# Editing an antibody against a plasmid stabilization protein

A phenylalanine on a strand near the target's N terminus anchors a hydrophobic patch, with charged residues nearby. The target is a plasmid stabilization protein from the Parcubacteria group, and the binder is an antibody Fv. All structures and outcomes here come from comparing computed predictions, not from measurement.

Target sequence: MRIFFDNKFIKDFKKLPRETHEDTDRLLALVKEDPFHSLLHTKKLGGPLAGLYSFRVKEYRVLFRIEKPDTVFLIEIGNRKDIYKK

Starting design: VH: QVQLVQSGAEVKKPGASVKVSCKASGYTFDDYPINWVRQAPGQGLEWMGWILPLFRYTNYAQKVQGRVTMTADTSTSTAYMDLRSLRSDDTAVYYCARAPSYNSDPDDIQKAVWGQGTTVTVSS VL: DIVMTQTPLSLSVTPGQPASISCKSSQSLKFSDGPTALYWYLQKPGQPPQLLIYEVSNRASGVPDRFSGSGSGTDFTLKISRVEAEDVGIYYCMQTRGKHYTFGQGTKVEIK

Predicted structure:
């Protein structure tokens, strides 16, 4: 899978604690292989976020979408209460 | 002013390796992909891959997968393309480029620049 | 990989006359939620390529308005309303919709 990094995702990621960065790098390697890799525990979202997915990095969540057949768009990363607000 | 400056010309023998450098200035190097594109003499453009320095995330063209390694040094704002097991058909001008991406804002379009190119000649 | 096919491969134009270059892709270049990832580049003699048109129809900064792009899905066109001597070079279409980026073969534009 190809990963596209949205500007908002990059901006949000740079604000996170340094210890989160290493965990994110490991999980991105799994996303490149398969965004539904069992180790990601990917969750399908509903309601106003229907069509999107998330996976966990410590207390944070990565919001993403799939553009078939080959692309994952990383949209944003943040605290679970902030990222699910609509 | 956004600028990409590449290393000088190289002459190599078949089977050797080459490493081309691309030093960036005028923008936040870590946050934007650097693409590598080559052009054989008298031929068209061929995309080789890109690296996003922040994550060291790479995406390689199928034709060079397994022979290329793209790296980035964020402390010097320099990207590198290392091509191994050189063949005569690897003779080309190699460009680094900051290309517009999906969902680019207007600033990204203004910063869509190419390096000057690096000639790599592979001959016996 | 997505194959990009340009026609013609060579074009000889009288100054002041229009020029048109076709680019066809083997698959749709449209993302489901947004733009179509089709770009046009000009490589002038002895220079690196430079961006002309991004996302089908948007002119890059500093590109004269005699350049226009159009098309959708798999069929795209670059038009030059009045060709000038500075427009000489090789024009490439390029796509970023697929995992692997690909260029068309190039169209050489010359003044006759």
């Amino acid at each position: 899978m190809r990963i596209f990094f949205d500007n908002k995702f990059i901006k949000d990621f740079k604000k996170l604690p340094r210890e989160t960065h290493e965990d994110t790098d490991r999980l991105l390697a799994l996303v490149k292989e398969d965004p539904f890799h069992s180790l990601l525990h990917t969750k399908k979202l509903g309601g106003p976020l229907a069509g999107l997915y998330s996976f966990r990095v410590k207390e944070y969540r990565v919001l993403f979408r799939i553009e078939k057949p080959d692309t994952v768009f990383l949209i944003e990363i943040g605290n679970r209460k902030d990222i699910y607000k609509k | 002013q956004v600028q990409l400056v590449q290393s000088g010309a190289e002459v190599k023998k078949p089977g050797a390796s080459v490493k081309v450098s691309c030093k960036a200035s005028g923008y936040t190097f870590d946050d934007y992909p650097i693409n590598w594109v080559r052009q054989a003499p008298g031929q068209g453009l061929e995309w080789m891959g890109w690296i996003l320095p922040l994550f060291r995330y790479t995406n390689y063209a199928q034709k060079v997968q397994g022979r290329v390694t793209m790296t980035a040094d964020t402390s010097t704002s320099t990207a590198y393309m290392d091509l191994r097991s050189l063949r005569s058909d690897d003779t080309a001008v190699y460009y680094c480029a900051r290309a517009p991406s999906y969902n680019s804002d207007p600033d990204d379009i203004q910063k869509a620049v190419w390096g000057q190119g690096t000639t790599v000649t592979v001959s016996s | 990989d997505i194959v990009m096919t340009q026609t013609p491969l060579s074009l000889s134009v009288t100054p002041g006359q229009p020029a048109s270059i076709s680019c066809k892709s083997s698959q749709s270049l449209k993302f489901s939620d947004g733009p179509t990832a089709l770009y046009w580049y000009l490589q002038k003699p002895g220079q690196p390529p430079q961006l002309l048109i991004y996302e089908v129809s948007n002119r890059a900064s500093g590109v004269p308005d005699r350049f226009s792009g159009s098309g959708s899905g798999t069929d795209f066109t670059l038009k030059i309303s009045r060709v000038e001597a500075e427009d000489v070079g090789i024009y490439y279409c390029m796509q970023t919709r697929g995992k692997h980026y690909t260029f068309g073969q190039g169209t050489k534009v010359e003044i006759k």

HC and LC mark the binder's heavy and light chains, each numbered sequentially. Every trial edits the incumbent, the best design so far.

## Trial 1: HC S101G

Q: HC S101, in CDR-H3, has no steady target contact. What does glycine do here?

A: The variant ranks far worse and has no reliable pose. Contacts do not explain this, though glycine may loosen the loop.

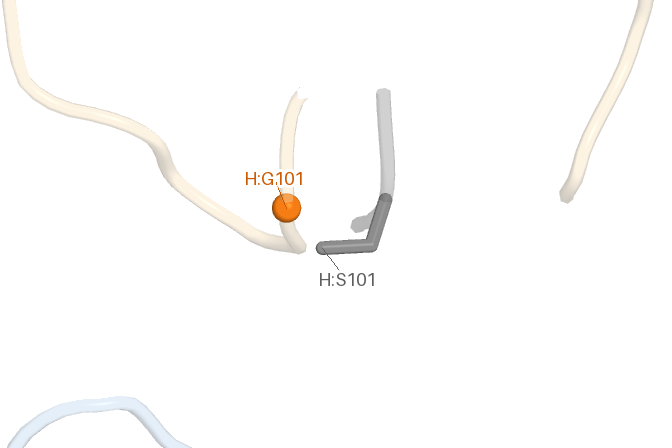
HC S101G, with no target residue in range; close-ups show old side chains gray, new ones orange and target residues blue. These views use one predicted model apiece and draw its polar contacts as dashes; the discussion ignores those that don't recur across predictions.

## Trial 2: HC Y102F

Q: HC Y102, in CDR-H3, lies against target F4 and F73 and hydrogen-bonds to target R65. How does phenylalanine compare?

A: It comes out far behind in the prediction, with its placement uncertain. The missing hydroxyl probably secures the ring through target R65.

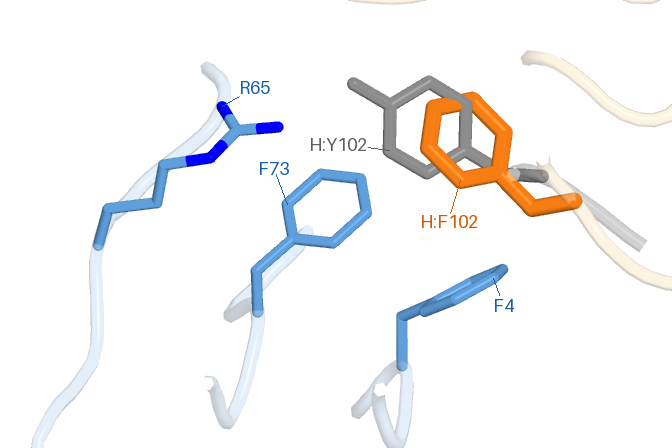
HC Y102F beside target F4, R65 and F73.

## Trial 3: HC F55H

Q: HC F55, in CDR-H2, nestles among target F5, F9, F13 and L28. What happens with histidine?

A: The design ranks far worse, and no dependable pose emerges. A polar ring likely suits this oily pocket poorly.

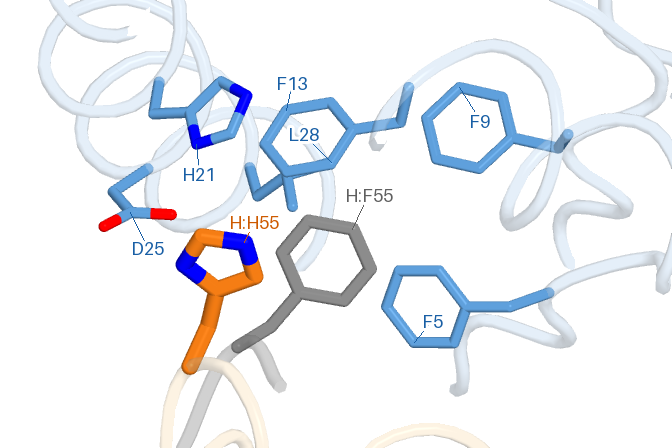
HC F55H, overlaid on the earlier pose, with target F5, F9, F13 and L28.

## Trial 4: LC P35K

Q: LC P35, in CDR-L1, makes no lasting target contact. How does lysine fare?

A: It ranks better and is carried forward. The lysine makes no steady contact either, but HC L54 now meets target F13 and HC N103 hydrogen-bonds to target D6, suggesting an indirect adjustment of the fit.

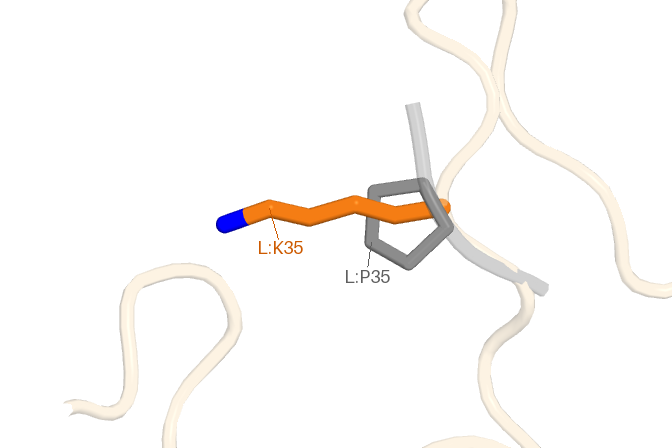
LC P35K, with no target residue close enough to draw.

## Trial 5: HC S104D

Q: HC S104, in CDR-H3, has no consistent target partner. What follows from aspartate?

A: The edit comes out behind in the prediction. Aspartate grazes target N7, HC D108 hydrogen-bonds to that residue, and HC L54 reaches target K14. These gains leave the setback unexplained, though extra charge may strain an already acidic loop.

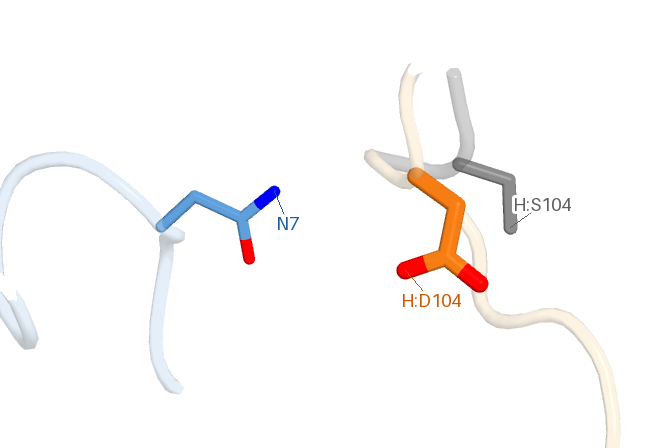
HC S104D near target N7.

## Trial 6: HC L52H

Q: HC L52, in CDR-H2, rests on target F5. How does histidine compare?

A: Histidine comes out ahead in the prediction and joins the incumbent. It still touches target F5, perhaps with a favorable ring-to-ring fit. HC F55 adds target I10, and HC L54 replaces HC D31 in packing against target K14.

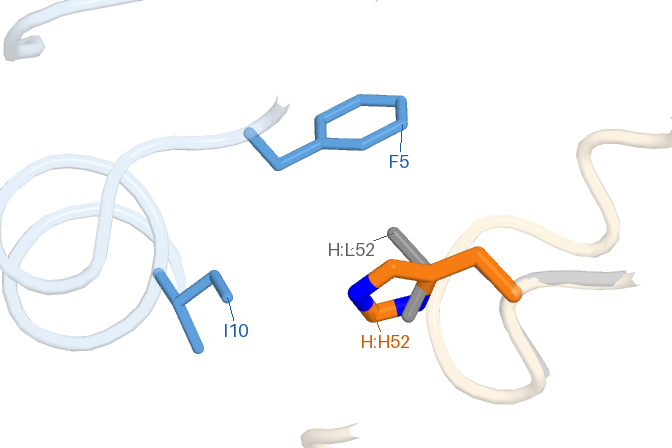
HC L52H beside target F5 and I10.

## Trial 7: HC Y57V

Q: HC Y57, in CDR-H2, contacts target I3, F5 and K32 and hydrogen-bonds to the target backbone at M1 and I3. What does valine do?

A: The variant ranks better and becomes the incumbent. Valine gives up those bonds and sits against target F5 and L28, where a compact hydrophobe may fit more closely. HC T58 gains a side-chain hydrogen bond to target K32, while HC N103 loses its bond to target D6.

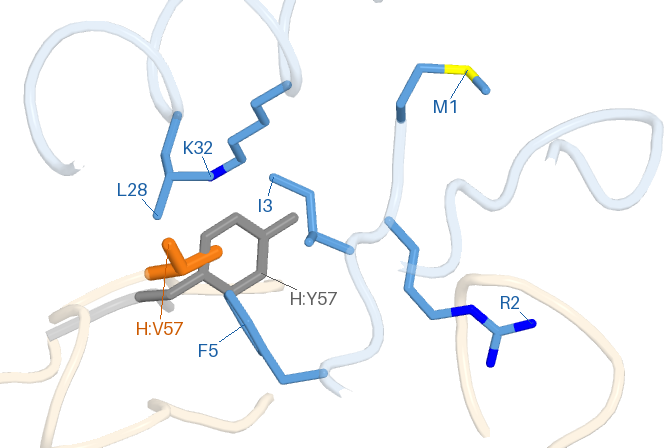
HC Y57V with target M1, I3, F5, L28 and K32.

## Trial 8: HC A99L

Q: HC A99, in CDR-H3, lacks steady target contact. What does leucine change?

A: The ranking is about level, so the incumbent stays. The added bulk finds no target partner, and the new bond from HC T58 to target K32 disappears without evident cost.

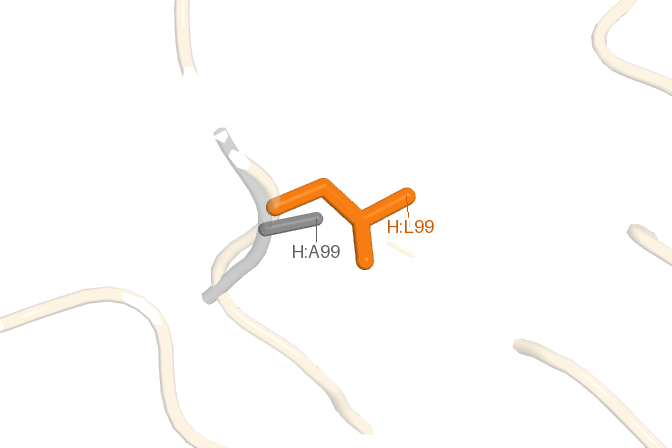
HC A99L, with no target residue in range.

## Trial 9: HC S101G

Q: HC S101 still has no steady target contact. How does glycine fare in the present incumbent?

A: This time it ranks about the same, and is not kept. Glycine makes no steady contact either. The intervening edits may have made the pose more tolerant of a flexible loop.

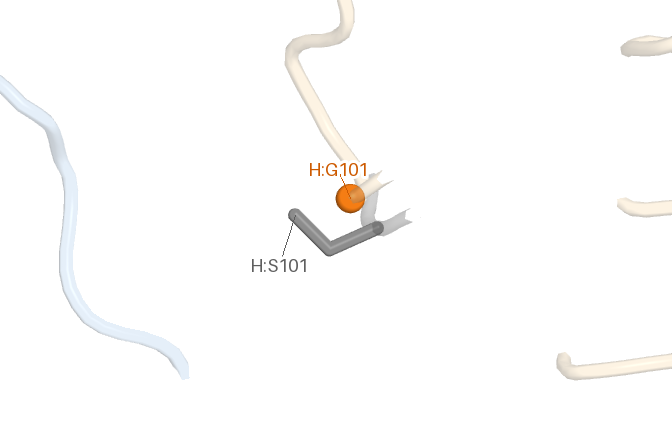
HC S101G, with no target residue near enough to show.

## Trial 10: HC F55G

Q: HC F55 now touches target F5, F9, I10, F13 and L28. What happens with glycine?

A: The prediction puts it far behind, without a trustworthy pose. Together with the histidine result, this suggests that the pocket needs a large nonpolar occupant.

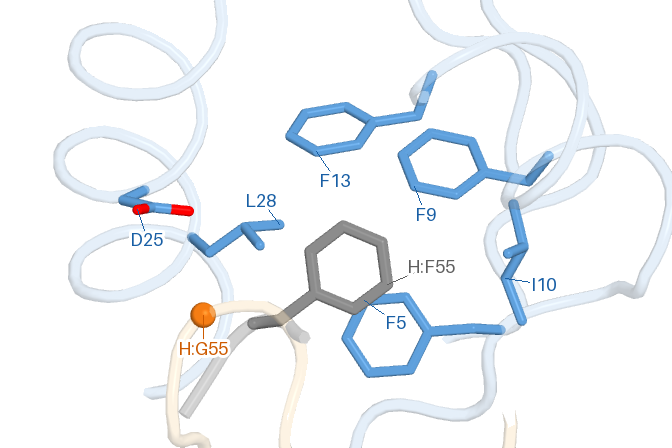
HC F55G, overlaid on the earlier pose, with target F5, F9, I10, F13 and L28.

## Trial 11: LC Y101S

Q: LC Y101, in CDR-L3, brushes target R2 and F4. How does serine compare?

A: It comes out roughly even and is not adopted. Serine has no steady contact, so the ring seems dispensable. CDR-L1 gains contacts with target F4 and R65, while the HC loses some with target R2, K14 and D25.

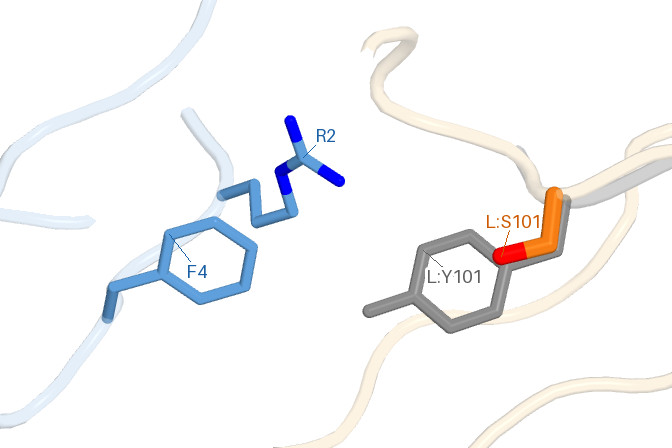
LC Y101S near target R2 and F4.

## Trial 12: LC F31H

Q: LC F31, in CDR-L1, leans on target E67 and F73. What does histidine do?

A: It ranks worse. Histidine touches and hydrogen-bonds to target E67 but loses target F73. The polar bond apparently cannot replace that aromatic packing.

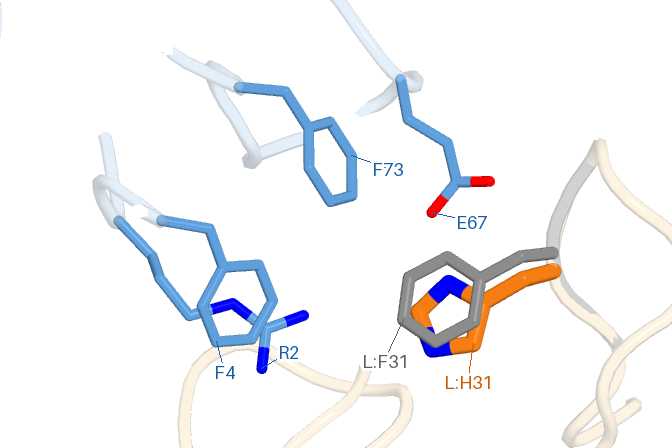
LC F31H with target R2, F4, E67 and F73.

## Trial 13: HC N59A

Q: HC N59, in CDR-H2, skims target R2. What follows from alanine?

A: The design comes out behind in the prediction. Alanine has no steady contact, HC V57 leaves target L28, and HC T58 loses its side-chain bond to target K32. Asparagine may help position these neighbors.

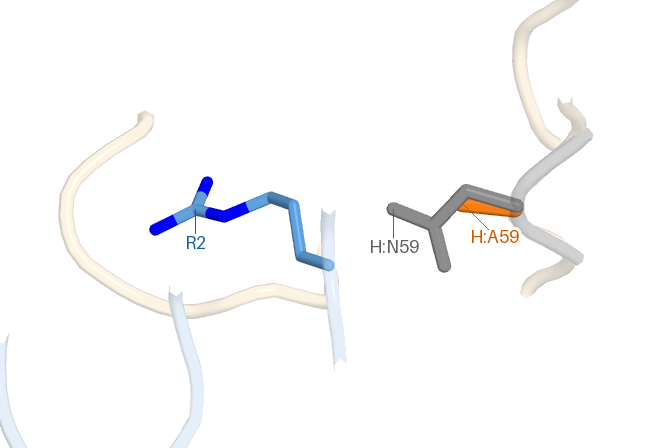
HC N59A near target R2.

## Trial 14: LC R97H

Q: LC R97, in CDR-L3, packs and forms a salt bridge with target E67, and hydrogen-bonds to the backbone of target K68. Its own backbone bonds to target R2, a nearby like charge. How does histidine fare?

A: Histidine ranks worse. Only the backbone bond to target R2 survives. Losing arginine's reach and charge pairing probably outweighs any relief from repulsion.

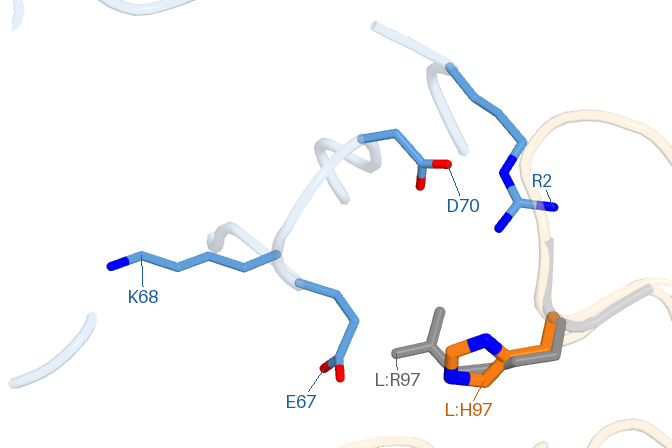
LC R97H with target R2, E67, K68 and D70.

## Trial 15: HC D105N

Q: HC D105, in CDR-H3, lightly touches target N7. What does neutral asparagine change?

A: The prediction is essentially tied, and the incumbent stands. The light contact goes, as does a salt bridge between HC R56 and target D25, so neither appears decisive.

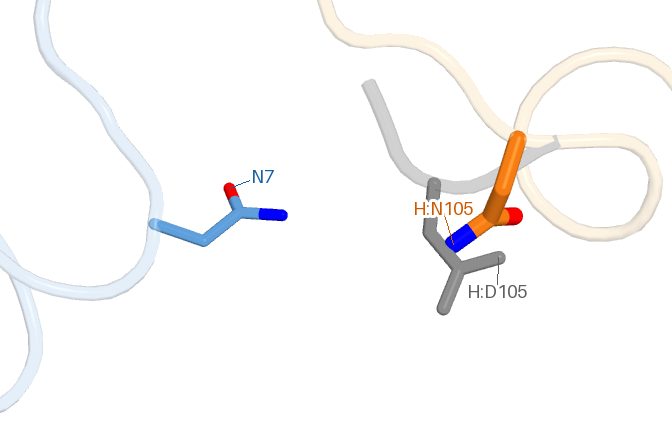
HC D105N near target N7.

## Trial 16: LC F31W

Q: LC F31 lies against target E67 and F73. How does tryptophan compare?

A: It ranks about the same and is not retained. The larger ring keeps both partners and adds target F4 and T71. Losses elsewhere, including CDR-L3 packing against target E67 and R2, may offset this.

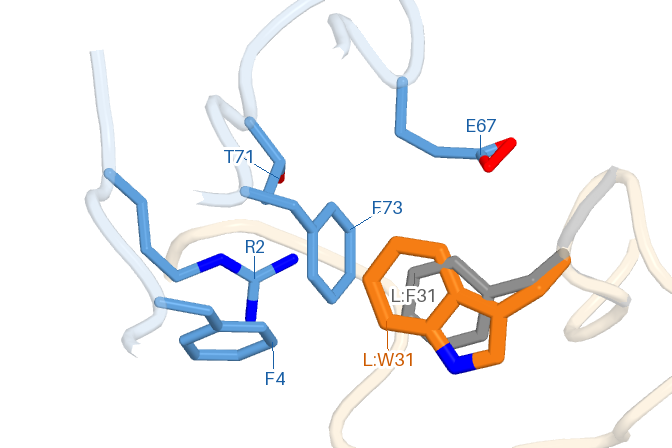
LC F31W with target R2, F4, E67, T71 and F73.

## Trial 17: HC V57Q

Q: HC V57 sits against target F5 and L28. What happens with glutamine?

A: The variant comes out behind in the prediction. Both contacts persist, though HC T58 loses its side-chain bond to target K32. Like tyrosine, glutamine may be too long or polar for this spot.

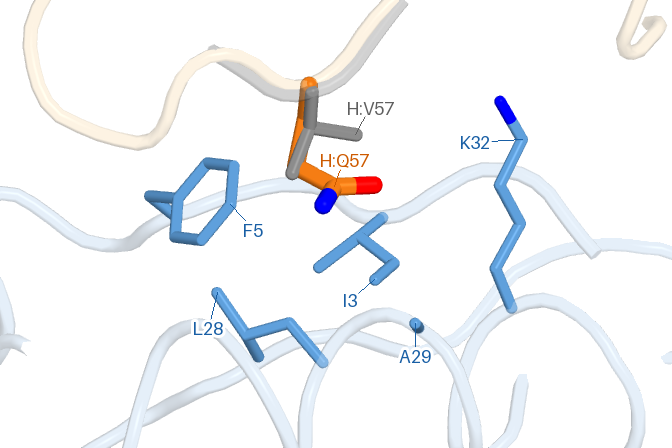
HC V57Q with target I3, F5, L28, A29 and K32.

## Trial 18: LC R97P

Q: LC R97 engages target E67 and K68 through its side chain and target R2 through its backbone. What does proline do?

A: It ranks far worse. Like histidine, proline keeps only the bond to target R2, but LC K99 also loses its backbone bond to target D70. The rigid ring may distort CDR-L3.

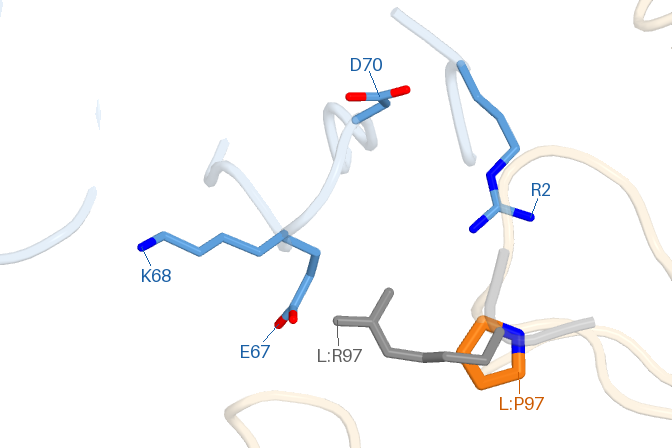
LC R97P with target R2, E67, K68 and D70.

## The resulting design

The best design carries LC P35K, HC L52H and HC Y57V, and comes out far ahead of the start in the prediction.

Final design: VH: QVQLVQSGAEVKKPGASVKVSCKASGYTFDDYPINWVRQAPGQGLEWMGWIHPLFRVTNYAQKVQGRVTMTADTSTSTAYMDLRSLRSDDTAVYYCARAPSYNSDPDDIQKAVWGQGTTVTVSS VL: DIVMTQTPLSLSVTPGQPASISCKSSQSLKFSDGKTALYWYLQKPGQPPQLLIYEVSNRASGVPDRFSGSGSGTDFTLKISRVEAEDVGIYYCMQTRGKHYTFGQGTKVEIK

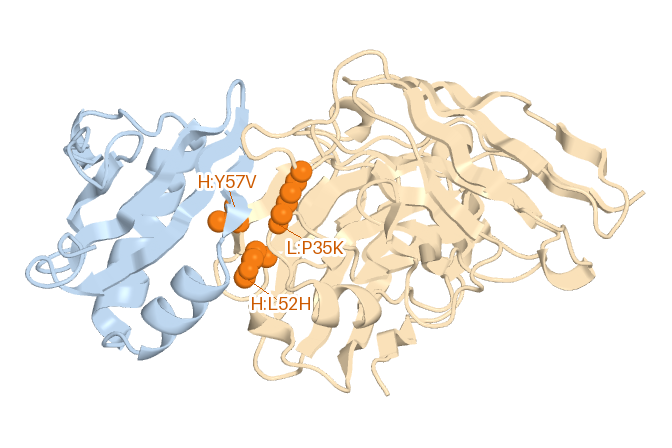
The final complex, with the target pale blue, the binder pale orange and the edited side chains as orange spheres.

## What this target wants

The predictions favor a large nonpolar ring at HC 55, filling the pocket around target F5, supported by histidine at HC 52 and compact valine at HC 57. Around target F4, R65 and F73, they favor tyrosine with its hydroxyl at HC 102, and phenylalanine or tryptophan at LC 31. Arginine at LC 97 suits target E67, while the CDR-L3 backbone bonds to target R2 and D70. Lysine at LC 35 and asparagine at HC 59 seem to help indirectly.

The predictions discourage histidine at HC 55 or LC 31, glycine at HC 55, glutamine at HC 57, aspartate at HC 104, and histidine or especially proline at LC 97. Glycine at HC 101 is a risk that depends on the rest of the design.